User: The target is an Rhs family protein from Pectobacteriaceae.

Target sequence: MLGGENNYAYAPNPITWIDPLGLAKCPTITRGANGEIASARATVSAADLKTGTAVNSSARDAIKAIGLLGDDAGHIPGKVLGGQGGKGNLFPQLSKINRGDYRMFEKSVRDYISQHGAVDIEWTFKYANGGLRPTGVQYDVYQNGTKILGDFFRNI

Starting minibinder: MPLTPAQRRRRRRARLRLGRQARRFARTSTDREVRRFFARTGRRYARAARFGLPAMPADEEDFRELEEDERQ

Modelled complex:
Amino acid sequence: MLGGENNYAYAPNPITWIDPLGLAKCPTITRGANGEIASARATVSAADLKTGTAVNSSARDAIKAIGLLGDDAGHIPGKVLGGQGGKGNLFPQLSKINRGDYRMFEKSVRDYISQHGAVDIEWTFKYANGGLRPTGVQYDVYQNGTKILGDFFRNI
Amino acid sequence: MPLTPAQRRRRRRARLRLGRQARRFARTSTDREVRRFFARTGRRYARAARFGLPAMPADEEDFRELEEDERQ
Repeated sequence: MLGGENNYAYAPNPITWIDPLGLAKCPTITRGANGEIASARATVSAADLKTGTAVNSSARDAIKAIGLLGDDAGHIPGKVLGGQGGKGNLFPQLSKINRGDYRMFEKSVRDYISQHGAVDIEWTFKYANGGLRPTGVQYDVYQNGTKILGDFFRNI
Repeated sequence: MPLTPAQRRRRRRARLRLGRQARRFARTSTDREVRRFFARTGRRYARAARFGLPAMPADEEDFRELEEDERQ
């Protein structure tokens, strides 16, 4: 199974199961040529909101190896949105952003989901000079095909 | 246990940040129901910050979790 791997030239592969909805526990990841996360997609429902997990230690170590000193292993969909703490859902993230604006944005998304139902989220990761650590993340929230919320999180 | 003064200040600041964020969404979303939701949410967080009260049912747990993460 090719789920969540570093296939940087990956297009839909007919020999693997692809989750076309991109569930919060298991976002659908698209990778670039160097294995870096280029984008992620997930659908987050009210049922997902209490299912998130903390970063596990081996996943933390793997992520911090490509981060800056002091980075967190940040969730793509946050724990508050049901995001899991495994390697496939983590990226190296400035701790002040992970624990601040990114988390606060996701609490607003959680508040909305709890009252208005499921949303589709797309994360688009930005890089410089062929790096493996994102310099920023565009976080876009859609409902019924319409973008309803968004923000950009600088990671430098 | 009662909150320390530092915990109260941090939670007030977080509520103010959530309120400002909600107000921005209320101005910028293209969806009328989303705008209305975040206008109300922004007022709830502003009142919560001013009076030290929960804005949403999960508010207390959210800030407790944030404070635990800061110890790591």

Advisor: Every structure and outcome here reflects how a predictive model sees the interface, and none is a laboratory measurement.

User: The first candidate is S29V, in a binder loop where serine hydrogen-bonds to the backbone of target I148. What happens?

Advisor: The calculation disfavors it. Valine only grazes I148, and losing the hydroxyl that made the bond probably explains the cost.

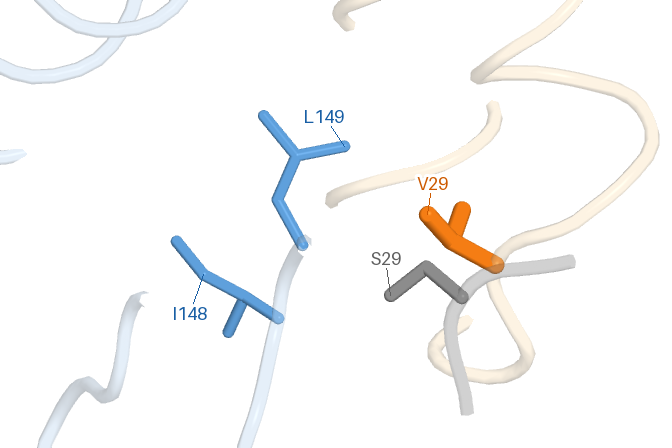
S29V near target I148 and L149, with the old side chain gray, the new one orange and target residues blue. Throughout, dashed lines are the polar contacts of just the one model drawn; the description keeps to bonds found in a majority of the models.

User: What about F37W? This helix 2 phenylalanine packs against target D111, Y112, Q115 and H116.

Advisor: It is less likely to bind, by the model. Tryptophan keeps those partners and adds a hydrogen bond to H116, but binder R17 and F25 lose their packing on target G100 and S108, respectively. The larger ring may nudge helix 1 out of place.

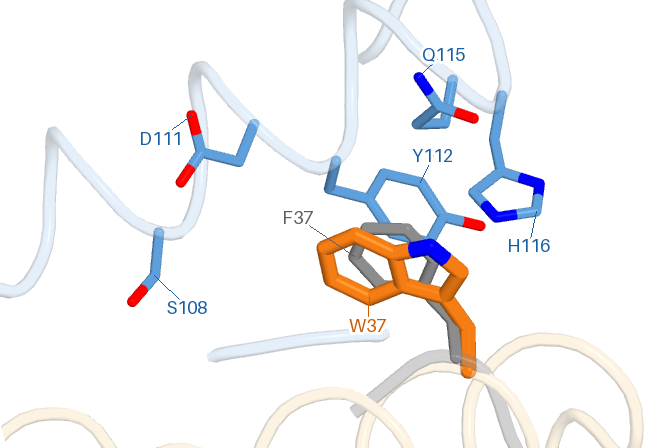
F37W with target D111, Y112, Q115 and H116.

User: And R24E with D31M? R24, on helix 1, forms a salt bridge with target D151, while loop residue D31 has no steady contact.

Advisor: The pair is strongly disfavored, and the model cannot place the binder reliably. Glutamate could repel D151, though either mutation may contribute.

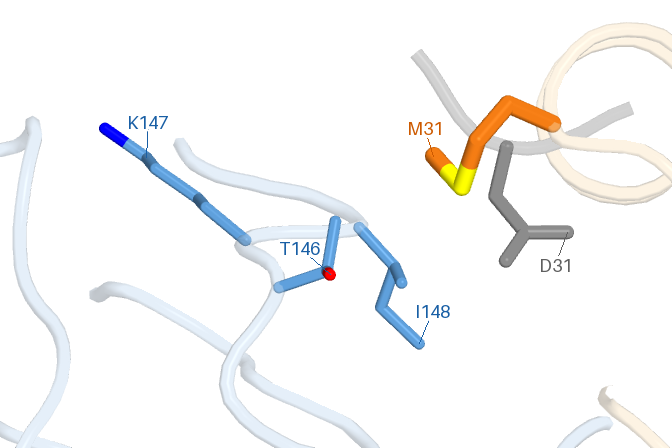
D31M near target T146, K147 and I148.

User: Next is F25Y with E65N. F25, on helix 1, rests against target F105, S108 and L149, and E65, on helix 3, brushes target K79.

Advisor: Together they are predicted to destabilize the complex. Tyrosine keeps the packing and hydrogen-bonds to D151, while N65 loses touch. Burying a hydroxyl or removing a charge near K79 could be responsible.

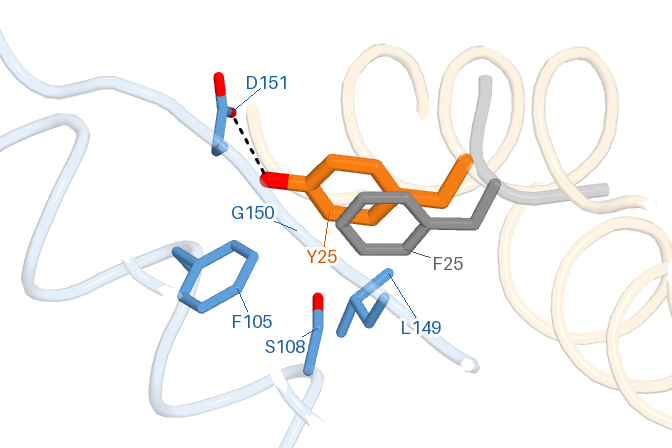
F25Y with target F105, S108, L149 and D151.

User: How does R24N fare, at the arginine paired with target D151?

Advisor: The model makes it less likely to bind. Asparagine, shorter and neutral, holds no lasting contact. Binder D69 gains a backbone hydrogen bond with target R99, which apparently cannot replace the salt bridge.

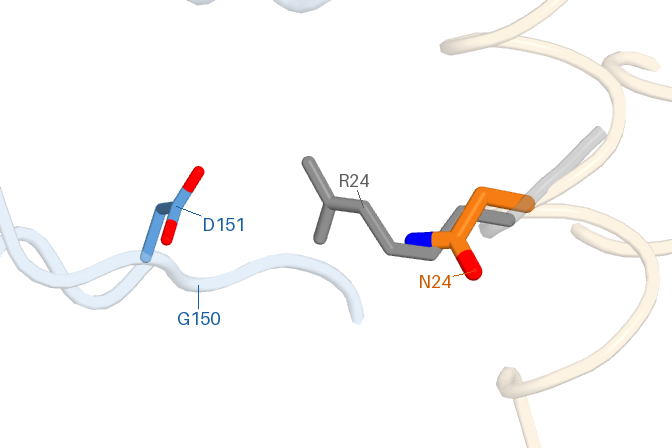
R24N near target G150 and D151.

User: What about A58V with E70Y, both on helix 3? A58 grazes target R110, and E70 has no regular partner.

Advisor: The calculation strongly disfavors them and finds no dependable binding arrangement. Added bulk or lost negative charge might matter, but their effects cannot be separated.

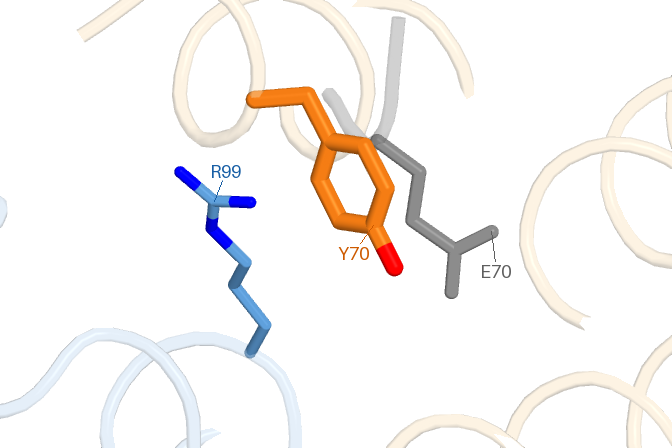
E70Y near target R99.

User: And L66D? This helix 3 leucine lightly touches target R99 and R103.

Advisor: It is predicted to stabilize the complex greatly and becomes the running best. Aspartate packs against R103 and forms salt bridges with both R103 and target K107. Binder E70 now engages R99 and R103, while D62 gives up its bridge to K107 and D69 its bridge to R103. An acid seems to suit this positively charged patch much better than a hydrophobic side chain.

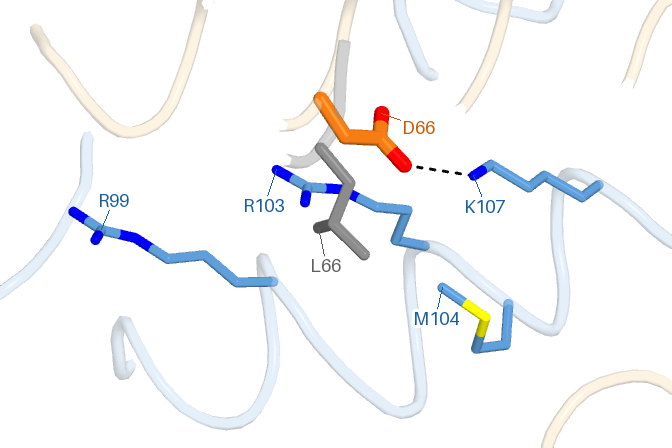
L66D with target R99, R103 and K107.

User: On that background, what do L18F and F37L do? L18, on helix 1, packs against target M104 and K107, and F37 against D111, Y112, Q115 and H116.

Advisor: This candidate is far less likely to bind, by the model, which settles on no reliable placement. Crowding at 18 or lost aromatic surface at 37 are both plausible causes.

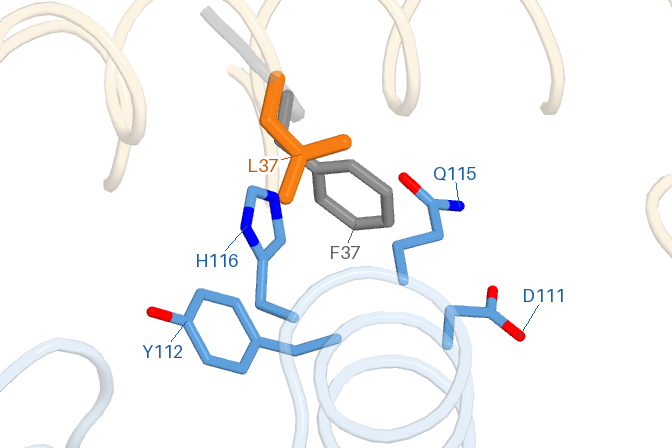
F37L with target D111, Y112, Q115 and H116.

User: What about D31P? In the running best, this loop aspartate just reaches target I148.

Advisor: The calculation strongly disfavors it. Proline skims target T146 and I148, binder Q21 loses a hydrogen bond to the target M104 backbone, and D69 regains R103. These small changes hardly explain the drop, though proline may distort the loop.

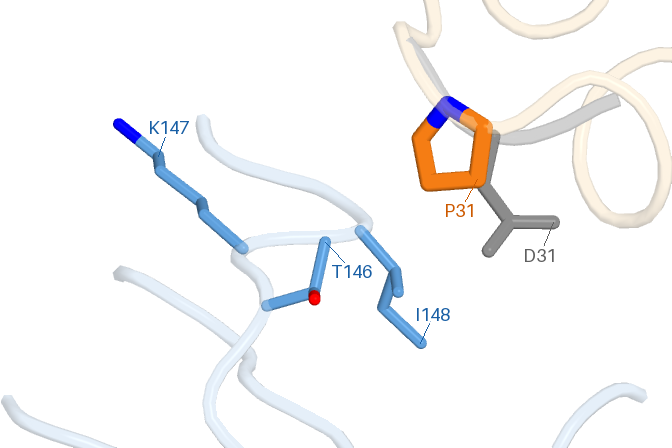
D31P near target T146, K147 and I148.

User: Next come Q21D and V34W. Q21, on helix 1, packs on target M104 and F105 and hydrogen-bonds to their backbones and to S108. V34, on helix 2, sits against target Y112 and I148.

Advisor: The combination is predicted to destabilize the complex severely. D21 keeps only a faint touch on M104, while W34 retains valine's partners, reaches L149 and hydrogen-bonds to Y112. A poorly paired charge or an oversized ring could be at fault.

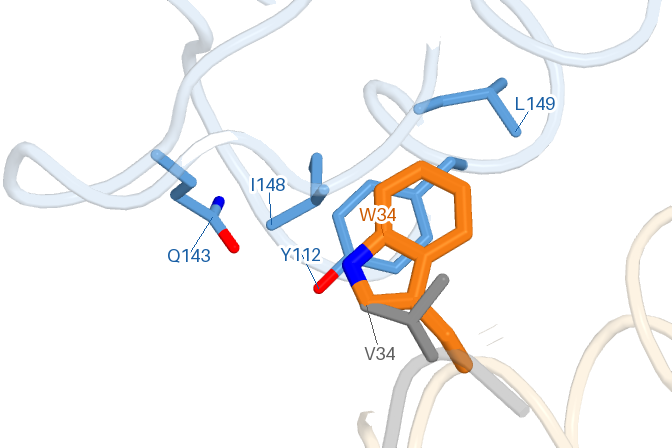
V34W with target Y112, I148 and L149.

User: And L18F with A58K? L18 lies against target M104 and K107, and A58 brushes R110.

Advisor: Binding is much less likely, by the model. The binder shifts, F18 keeps only M104, and K58 finds no steady partner. Binder Q21, Y45 and E70 each lose a polar contact. Lysine may be repelled by R110, but L18F appears in both of these strongly disfavored pairings with 18 changed, so it is suspect too.

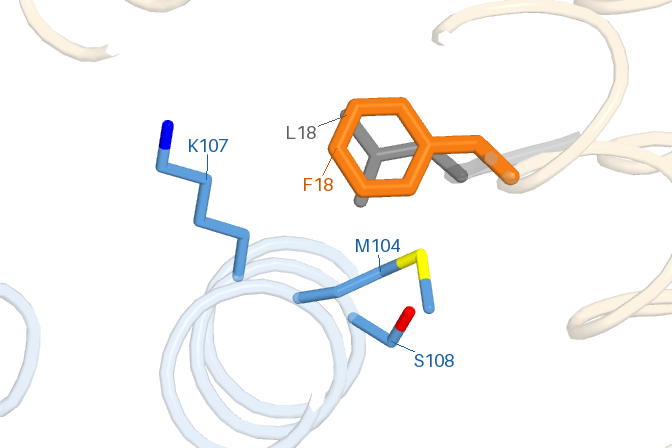
L18F with target M104, K107 and S108.

User: What does E70L do? E70 now packs on target R99 and forms a salt bridge with R103.

Advisor: The prediction is essentially unchanged, and the running best stays. Leucine grazes R99 and binder D66 stops packing on R103, but D69 takes over the salt bridge, so neighboring acids seem able to cover for one another.

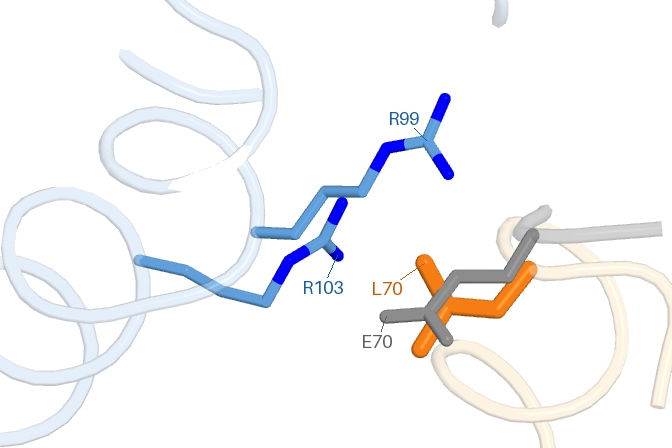
E70L with target R99 and R103.

User: How about A14V with A58E? A14, on helix 1, barely reaches target M104, and A58 is similarly loose against R110.

Advisor: The calculation favors the pair, which joins L66D in the running best. V14 packs on M104 and E58 on R110. Valine plausibly fills a hydrophobic gap, and glutamate complements arginine's charge, although no salt bridge appears there. Neither can be credited separately.

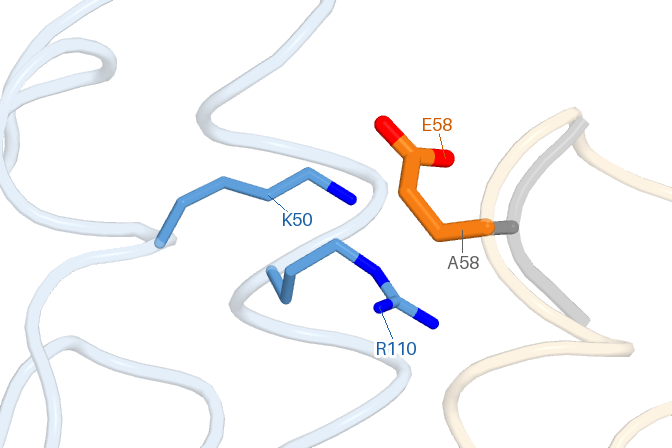
A58E near target K50 and R110.

User: And Q21A? The glutamine packs on target M104 and hydrogen-bonds to S108 and the M104 and F105 backbones.

Advisor: It is about equally likely to bind, by the model, and is not carried forward. Alanine merely brushes S108. Those hydrogen bonds may only repay the cost of taking glutamine out of water.

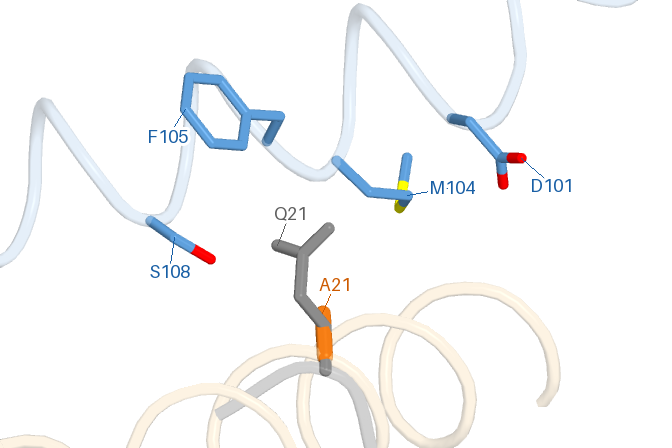
Q21A with target M104, F105 and S108.

User: What about T41L? This helix 2 threonine makes slight contact with target D111.

Advisor: It is strongly disfavored, leaving the binder's position uncertain. A larger, nonpolar side chain probably fits badly beside that aspartate.

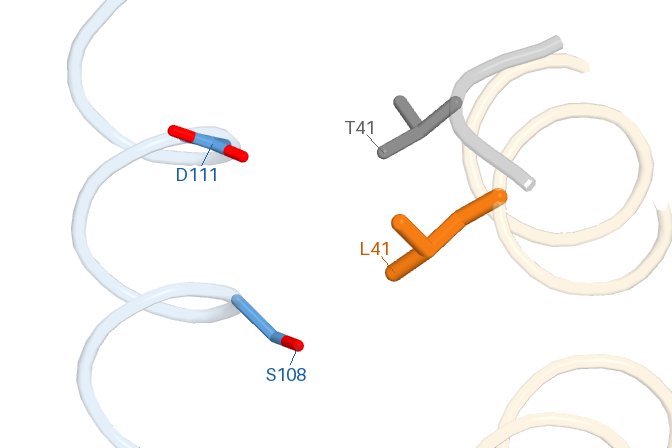
T41L near target S108 and D111.

User: Suppose T41L comes with V14A. T41 grazes target D111, and V14 packs on M104.

Advisor: That is predicted to destabilize the complex greatly. A14 loses contact and L41 presses on D111. Binder E70 gains a salt bridge with target R99, but F38 leaves target S108 and D69 leaves K79. Since T41L alone is so costly, this says little about valine's contribution.

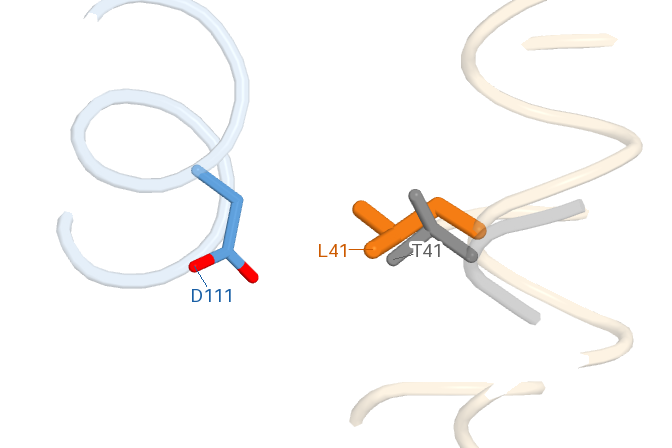
T41L with target D111.

User: And T41L with D69Q? T41 lies lightly against target D111, and D69, on helix 3, forms a salt bridge with K79.

Advisor: The model finds this far less likely to bind. The binder repositions, with L41 on target S108 and L149, and Q69 meeting target K64, D72 and A73. Binder E61 and D62 gain salt bridges, but R17, F38 and M56 lose packing. Leucine may again disturb the fit, leaving D69Q's own effect unclear.

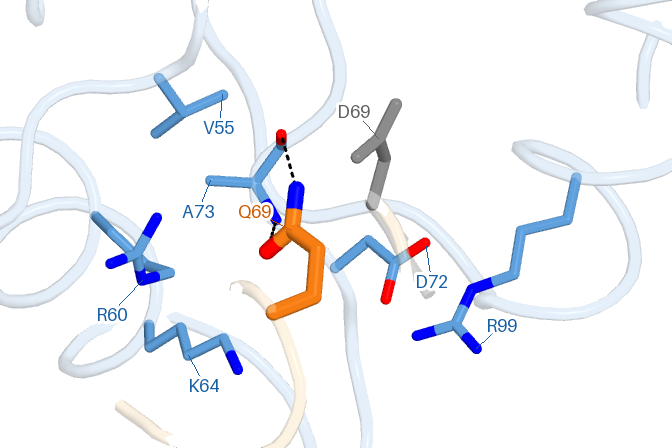
D69Q with target K64, D72 and A73, the old binder laid onto the new pose.

User: Which design comes out best, and what does this target want?

Advisor: The best carries A14V, A58E and L66D. The calculation strongly favors it over the start and is confident in its interface.

Final sequence: MPLTPAQRRRRRRVRLRLGRQARRFARTSTDREVRRFFARTGRRYARAARFGLPAMPEDEEDFREDEEDERQ

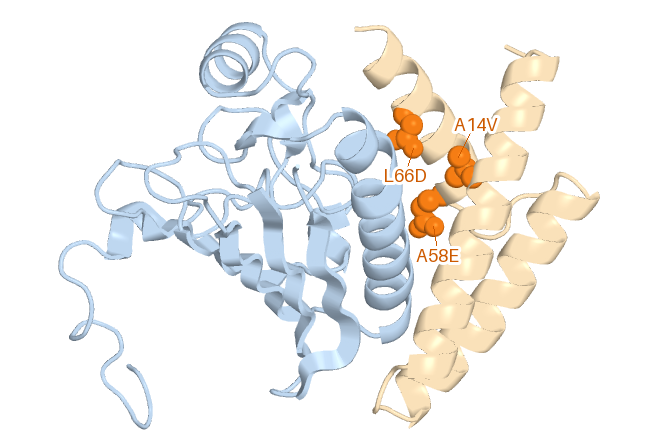
The final complex, with the target pale blue, the binder pale orange and side chains that differ from the start as orange spheres.

The predictions favor a closely fitted hydrophobic core. Binder V14 and L18 cover target M104, while F25, V34, F37 and F38 cover the surface around target F105, Y112, I148 and L149. Arginines at binder 17 and 24 pair with target D101 and D151. Helix 3 is best kept acidic opposite target R99, R103, K107 and R110, with D66 the clearest single gain, while Q21 and E70 tolerate at least some substitution.

The predictions argue against leucine at binder 41, proline at 31, tryptophan at 37, valine at 29 and losing R24's charge. Larger rings at 18, 25 and 34 and lysine at 58 also warrant caution, though each appears only alongside another mutation.